# Shaping a minibinder against a rhodanese-like protein

The target was a rhodanese-like domain-containing protein from Pseudomonadota.

Target sequence: MGKALLDRARQRAQLFDVNFAGLVYPSEAWSLFRSGLAALIDVRTSEERKYVGRVPDTQHVPWRAGSNMAINPKFLQQIKGIAPKEAVVLLLSRSGGRSTEATEALAKAGYENAFSVLEGFEGELDNHQQRGTYNGWRYSKLPWIQD

Starting binder sequence: MSFAIDIGLFLVKIAVKVYQENPDSKNLKKLIIKEIRKKLGKKYPKVVKTFKNKENREEALSYLKKKKKKVSPEMQKAYQIVLEFIEELKNE

In silico complex, binder last:
């Protein structure tokens, strides 16, 4: 199960022409994480985790932070403190954008098993400027909590 | 998720991006098909082979139709073009 999910995720990298190991959908990310096969790292802001919600027991290393959403200059250092370069890591953002940027940065730094979580925690915007109406972690009814 | 569904979602992603970059185009279908062929490149024959298989084609169409019902009317245009593209591949 886990190897098959990772193999499919790597096939997506080839299909989607990305510069990192692969892409996973939220349900696949949850399956890998709950089974202990992958670390799930939330790269959203602390405020997003607190006020929008979060996946229980995930690690947190923001890719962008502050009022200007500048790239976190300690991102790679903080990831290295959590996971070795050989580990399977899955990066989760709001809708997949920041996690893709962060995954590219990890791959460049030698993480050959870094995956971006498609759709993100909240999901992509629809044409009514709403999230969570057709994709995303919460839309998929996966476990999440909020304060 | 099946390979056929992965391909279908990839095609929709291309179509949505083309629509967003050309919202007023009267030739949206032609632009989308052109970009699909460009993005697939050497993988195009494998995609055709995948969707000539009835089981793969029906699986992808069913999944995409369900997702189409949840998106805006504007995005439904992009989905519809991809659905038609996949249906037409059975005849290639």
């Amino acid at each position: 199960m886990g190897k098959a999910l990772l193999d499919r995720a790597r096939q997506r990298a080839q299909l989607f022409d990305v510069n990192f190991a692969g892409l996973v959908y939220p349900s696949e990310a949850w399956s890998l994480f709950r089974s202990g096969l992958a670390a799930l790292i939330d790269v959203r802001t602390s405020e997003e985790r607190k006020y929008v919600g979060r996946v229980p027991d995930t690690q947190h290393v923001p890719w962008r932070a502050g009022s200007n959403m500048a790239i976190n200059p300690k991102f790679l250092q903080q990831i290295k403190g959590i996971a070795p370069k050989e580990a399977v890591v899955l990066l989760l953002s709001r809708s997949g954008g920041r996690s893709t940027e962060a995954t590219e940065a990890l791959a460049k730094a030698g993480y050959e098993n870094a995956f971006s979580v498609l759709e993100g925690f909240e999901g992509e915007l629809d044409n009514h400027q709403q999230r969570g109406t057709y994709n995303g972690w919460r839309y998929s009814k996966l476990p999440w909590i909020q304060d | 998720m099946s390979f056929a569904i992965d391909i279908g979602l990839f095609l929709v992603k291309i179509a949505v991006k083309v629509y967003q970059e050309n919202p007023d185009s009267k030739n949206l279908k032609k632009l989308i098909i052109k970009e699909i062929r460009k993005k697939l490149g050497k993988k195009y024959p494998k995609v055709v082979k995948t969707f000539k298989n009835k089981e793969n084609r029906e699986e992808a169409l069913s999944y995409l139709k369900k997702k189409k019902k949840k998106v805006s009317p504007e995005m439904q245009k992009a989905y519809q073009i991809v659905l038609e593209f996949i249906e037409e591949l059975k005849n290639e």

All structures and outcomes came from computed predictions, and none was measured.

## The binder's first helix and its surroundings

The first design changed binder isoleucine 7 to glycine and lysine 70 to alanine, and it came out behind in the prediction. Ile7 had rested against target Leu15 and Lys70 against target Tyr134, but the altered binder could not be placed reliably. Lost packing at either site, or a helix loosened by glycine, may have been responsible.

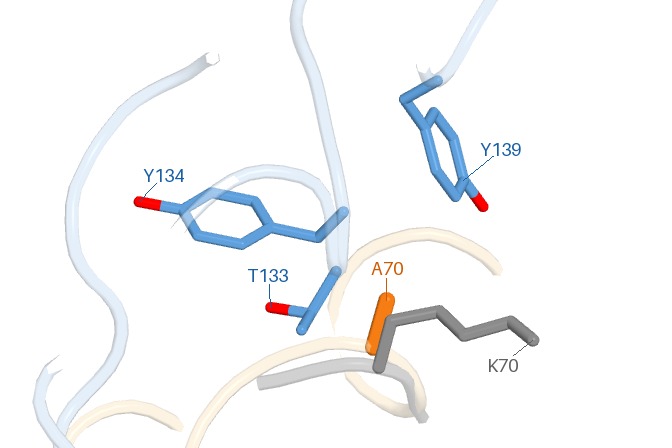
Lysine 70 to alanine, overlaid on the earlier pose, with the old side chain gray, the new one orange and target Thr133, Tyr134 and Tyr139 blue. Here and below, any dashes link polar atoms that lie close in one sampled model; the text counts only contacts that most of the models share.

Changing phenylalanine 10 to leucine left predicted affinity about the same. Leucine met target Leu15 and Phe16 as the ring had, suggesting that this hydrophobic patch did not require an aromatic partner. Phe10 stayed.

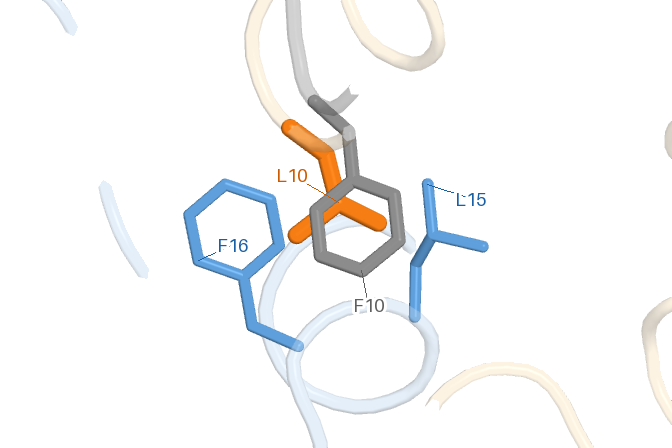
Phenylalanine 10 to leucine, beside target Leu15 and Phe16.

The substitution of leucine 9 to proline was predicted to diminish binding. Leu9 had lain against target Tyr25, and with proline no dependable arrangement emerged. Proline lacks a backbone hydrogen bond donor and probably disturbed the helix.

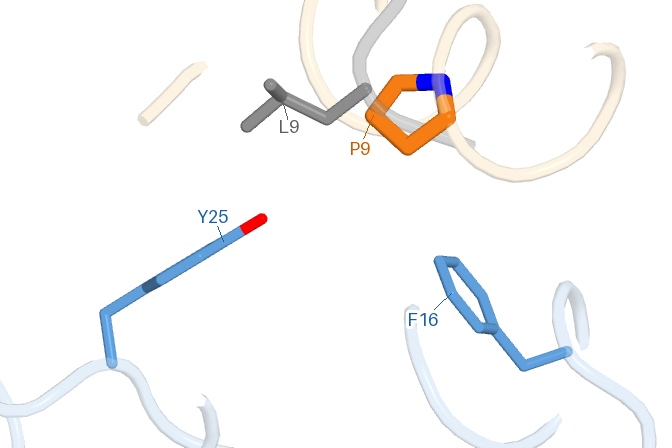
Leucine 9 to proline, with target Phe16 and Tyr25.

At the binder's tip, methionine 1 to histidine made little difference to predicted binding and was not kept. Histidine still leaned on target Tyr25 but gave up a backbone hydrogen bond to target Arg8, while binder Lys70 left target Tyr134. This design apparently could spare both contacts.

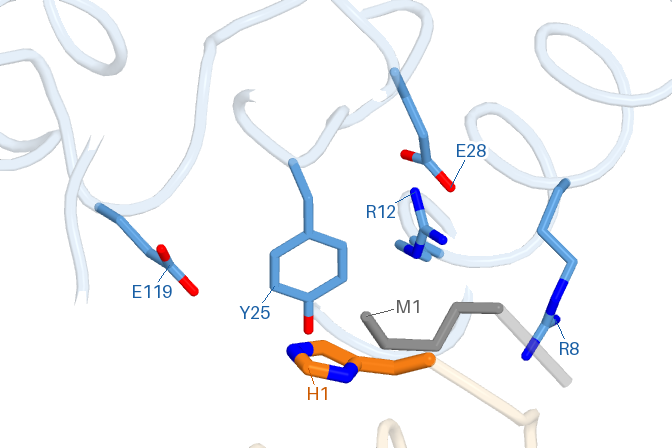
Methionine 1 to histidine, near target Arg8, Tyr25 and Glu28.

Methionine 1 to proline came out level in the prediction, and Met1 remained. Both contacts, with target Arg8 and Tyr25, survived, plausibly because proline in a terminal loop had no helix to disrupt.

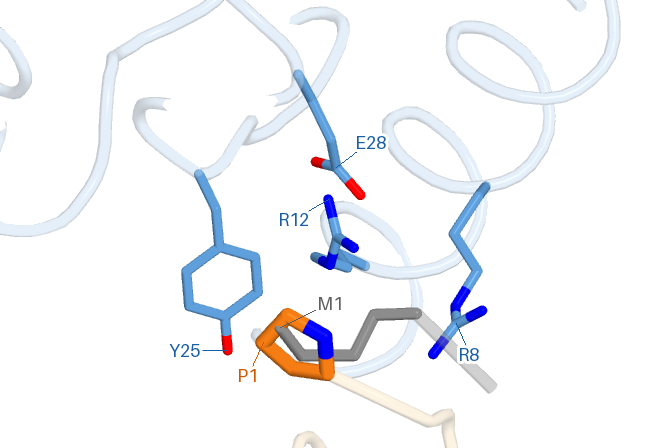
Methionine 1 to proline, near target Arg8, Tyr25 and Glu28.

Together, serine 2 to glutamine and aspartate 6 to glutamate were expected to reduce affinity sharply. Ser2 had only grazed target Arg8, whereas Asp6 had formed a salt bridge with target Arg12. Longer glutamate may have fitted that pairing poorly, but the new complex was too uncertain to inspect, and the two effects could not be separated.

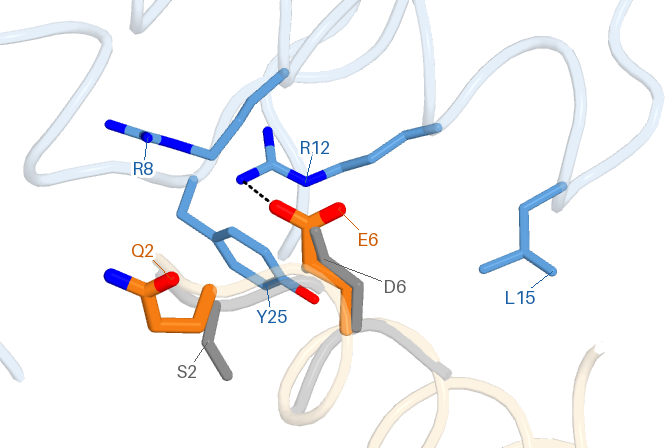
Serine 2 to glutamine and aspartate 6 to glutamate, with target Arg8 and Arg12.

In the second helix, leucine 40 to isoleucine left predicted binding essentially unchanged and was set aside. Neither side chain made lasting contact with the target.

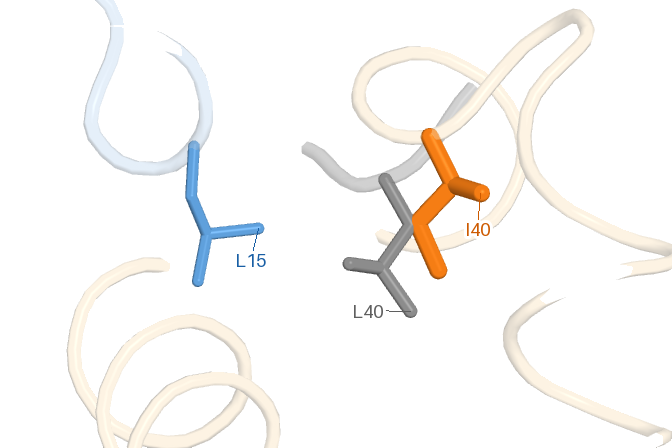
Leucine 40 to isoleucine, with target Leu15.

A design changing leucine 9 to glutamate finished about even in the prediction. Glutamate only brushed target Tyr25, so close packing here seemed dispensable, which pointed to the backbone as proline's earlier problem. The starting sequence remained the working design.

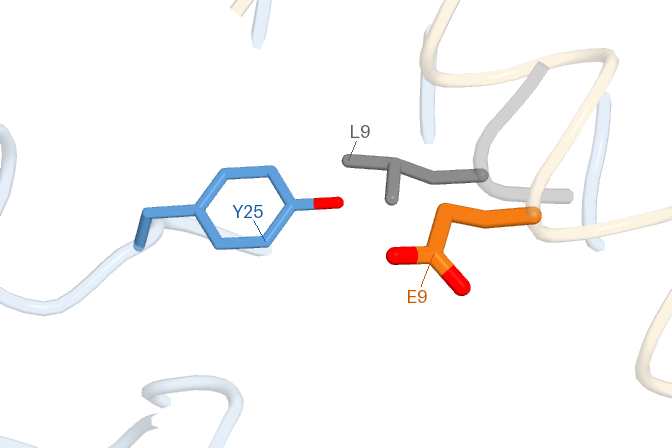
Leucine 9 to glutamate, beside target Tyr25.

## The binder's fifth helix

Shortening glutamate 74 to aspartate was predicted to boost binding greatly, and this became the working design. Glu74 had lacked a steady partner, whereas Asp74 hydrogen-bonded to target His128. The binder also shifted: its Lys13 formed a salt bridge with target Glu124, and its Val16 settled against target Asp126 and Tyr134. In exchange, binder Lys43 lost a hydrogen bond to the backbone of target Gln14, and binder Lys70 came off target Tyr134. The shorter side chain may have let the binder sit more snugly along this target loop.

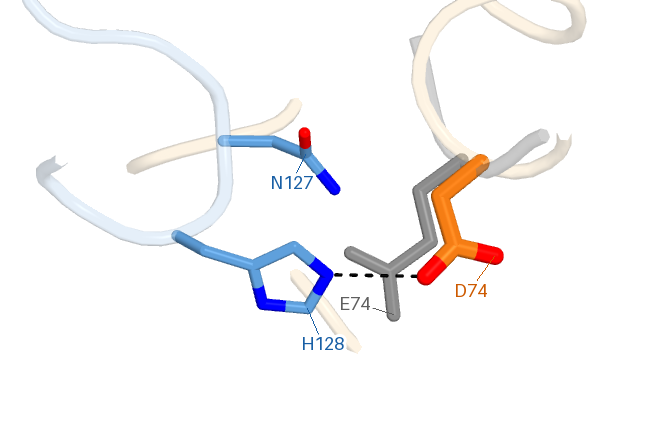
Glutamate 74 to aspartate, with the old binder overlaid on the new pose, by target Asn127 and His128.

Taking aspartate 74 to serine had no clear effect on predicted affinity. Serine hydrogen-bonded to target Asn127 instead of His128, suggesting that a short polar side chain mattered more than negative charge. Asp74 was carried forward.

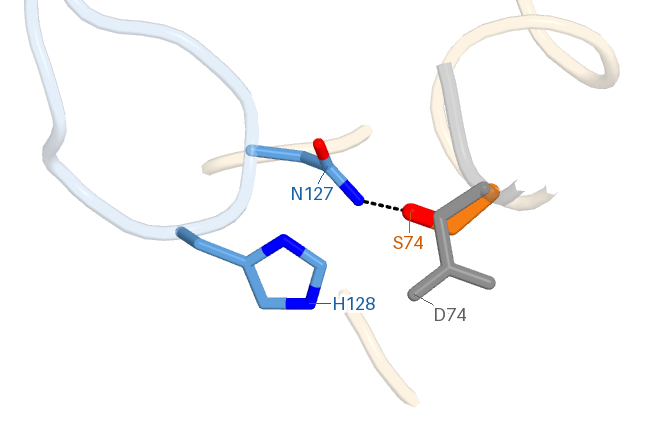
Aspartate 74 to serine, by target Asn127 and His128.

## Both ends of the first helix

Pairing methionine 1 to lysine with tyrosine 19 to arginine put the design far behind in the prediction. Lys1 kept methionine's contacts and added a salt bridge to target Glu119, but Arg19 lost the tyrosine's packing against target Asn127. The binder moved, bringing its Lys67 and Lys70 onto target Tyr134 and the Lys70 backbone to that of target Asn127, while its Lys13 and Val16 lost their partners. The new contacts apparently could not replace the old.

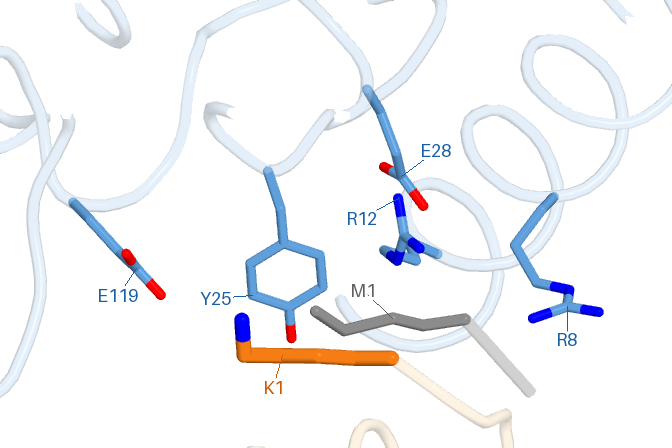
Methionine 1 to lysine, with target Arg8, Tyr25 and Glu119.

Methionine 1 to histidine, tried again with Asp74 present, was expected to reduce affinity markedly. Histidine stayed on target Tyr25, but its backbone hydrogen bond went to target Glu28 instead of Arg8, and binder Val16 parted from target Asp126. The starting design had no such Val16 contact to lose, which might explain why the same substitution had been harmless there.

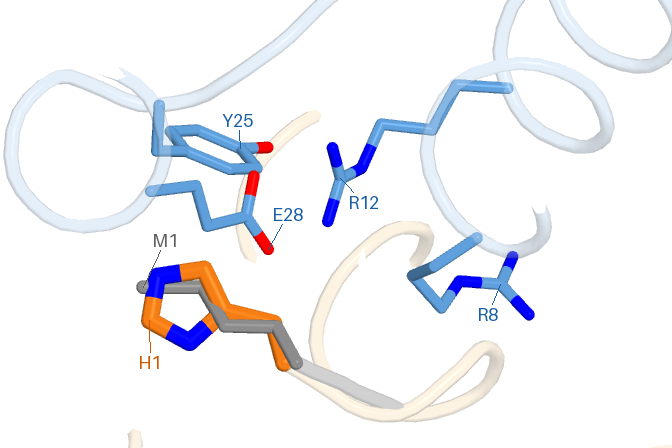
Methionine 1 to histidine, with target Arg8, Tyr25 and Glu28.

With leucine 9 to tryptophan and glutamine 20 to tyrosine, the design came out far behind in the prediction. The original residues had touched target Tyr25 and Asn127, respectively, and the variant had no trustworthy placement. Either bulky ring could have crowded the interface.

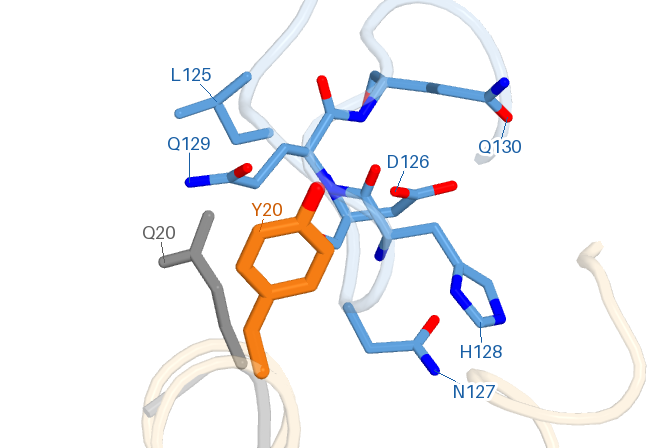
Glutamine 20 to tyrosine, overlaid on the earlier pose, near target Leu125, Asn127 and Gln129.

Combining aspartate 6 to glutamate with tyrosine 19 to glutamine was predicted to diminish binding severely. Locally, both gained: Glu6 formed salt bridges with target Arg8 as well as Arg12, and Gln19 added a hydrogen bond to target Asn127. However, binder Val16 lost target Asp126 and Tyr134, and the backbone of binder Lys70 lost its hydrogen bond to target Tyr139. Those losses probably outweighed the gains.

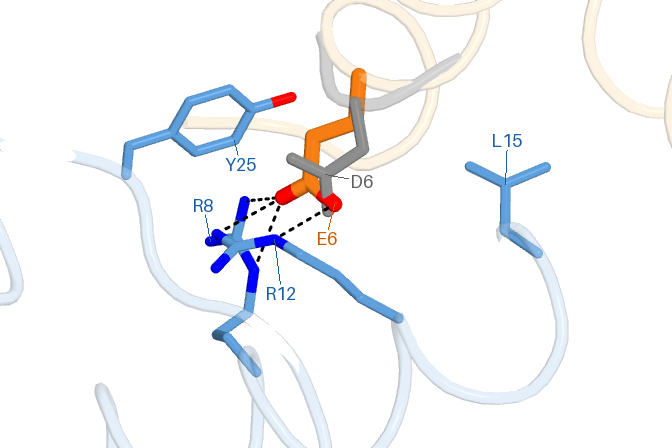
Aspartate 6 to glutamate, with target Arg8 and Arg12.

## Around the target's loop from Glu124 to Tyr134

Trimming lysine 67 to glycine was expected to reduce affinity greatly. Lys67 had only skimmed target Tyr134 and Tyr139, and glycine held neither. Binder Val16 also lost its packing, and binder Lys70 its backbone hydrogen bond. Flexible glycine may have unsettled the fourth helix and the contacts around it.

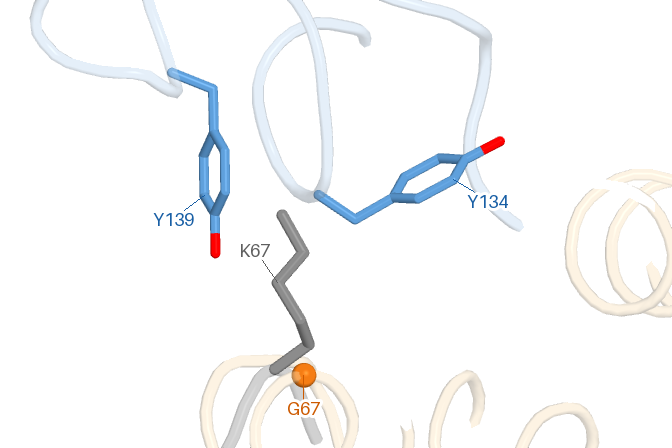
Lysine 67 to glycine, beside target Tyr134 and Tyr139.

A design carrying methionine 1 to aspartate and glutamine 20 to lysine fell far behind in the prediction. Asp1 lost target Tyr25 and scarcely reached Arg8, while Lys20 did not hold target Asn127. Binder Val16, Asp74 and Met75 also separated from target Asp126, His128 and Tyr134, respectively. Either substitution could have driven this loosening.

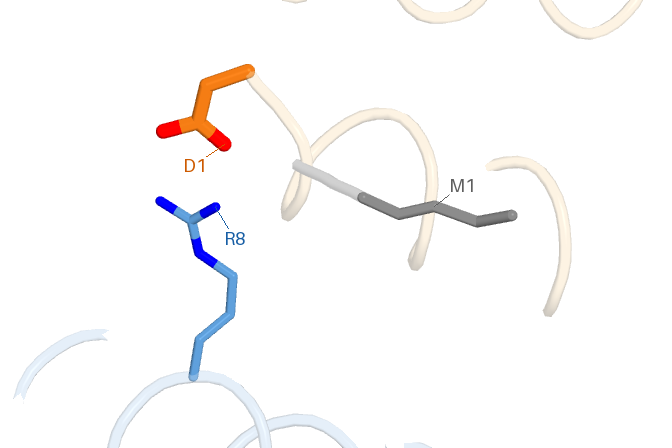
Methionine 1 to aspartate, with the old binder overlaid on the new pose, near target Arg8.

Enlarging valine 71 to isoleucine was predicted to diminish binding. Both side chains sat against target Tyr134. Binder Gln20 gained a hydrogen bond to the backbone of target Leu125, and binder Asp74 gained packing against target His128, yet binder Val16 again left target Asp126. The extra carbon may have nudged the binder out of register.

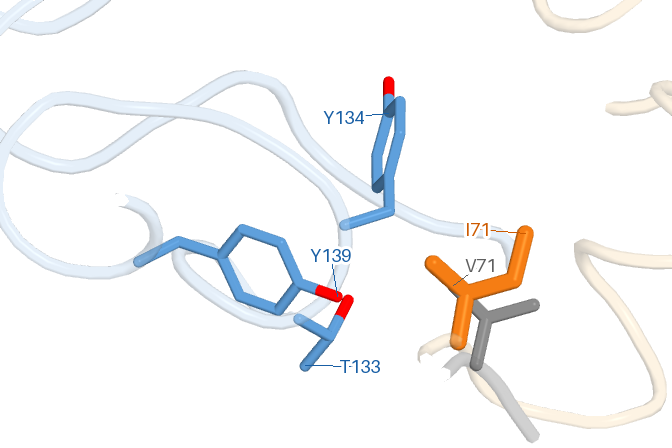
Valine 71 to isoleucine, with target Thr133, Tyr134 and Tyr139.

Changing lysine 13 to arginine and glutamine 20 to arginine was expected to enhance affinity, and both entered the working design. Arg13 kept the salt bridge with target Glu124 and also lay against that residue. Arg20 retained target Asn127, reached target Leu125 and Gln129, and hydrogen-bonded to the Leu125 backbone. Arginine's long chain and flat, hydrogen-donating tip plausibly suited this largely polar loop, although neither substitution was tested alone.

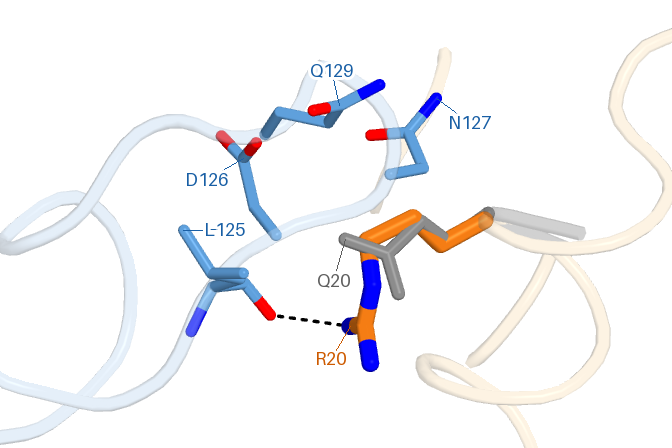
Glutamine 20 to arginine, with target Leu125, Asp126, Asn127 and Gln129.

## The whole interface

The best design combined glutamate 74 to aspartate, lysine 13 to arginine and glutamine 20 to arginine. It came out far ahead of the start in the prediction, with a confidently modelled interface.

Final binder sequence: MSFAIDIGLFLVRIAVKVYRENPDSKNLKKLIIKEIRKKLGKKYPKVVKTFKNKENREEALSYLKKKKKKVSPDMQKAYQIVLEFIEELKNE

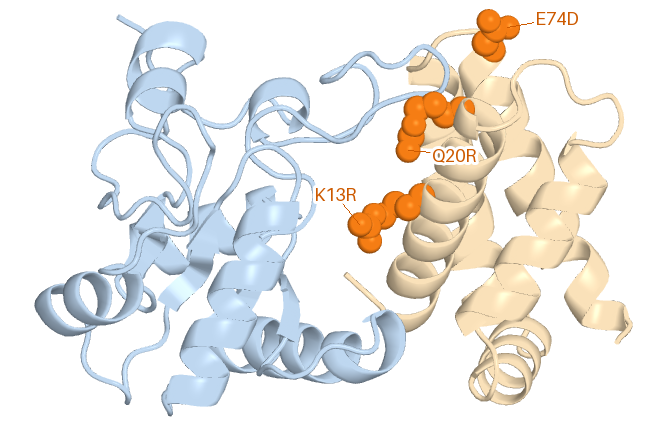
The final complex, with the target pale blue, the binder pale orange and side chains that differ from the start as orange spheres.

The predictions favored a binder that held two regions of the target at once. In one, binder Met1 and Leu9 covered target Tyr25, binder Asp6 paired with target Arg12, and a hydrophobic residue at position 10 met target Leu15 and Phe16. In the other, along the target's loop, they favored arginines together at binder positions 13 and 20, compact valines at 16 and 71, and a short polar residue at 74, with Tyr19 and Met75 adding packing and the Lys70 backbone reaching target Tyr139.

The predictions disfavored proline or glycine in the interface helices, extra bulk at position 71 and, once Asp74 was present, replacement of Met1. Glutamate at 6 and large rings at 9 and 20 were suspect, though tried only in paired substitutions. The most consistent warning was the separation of binder Val16 from target Asp126: every design that lost this contact came out behind in the prediction, whatever it gained elsewhere.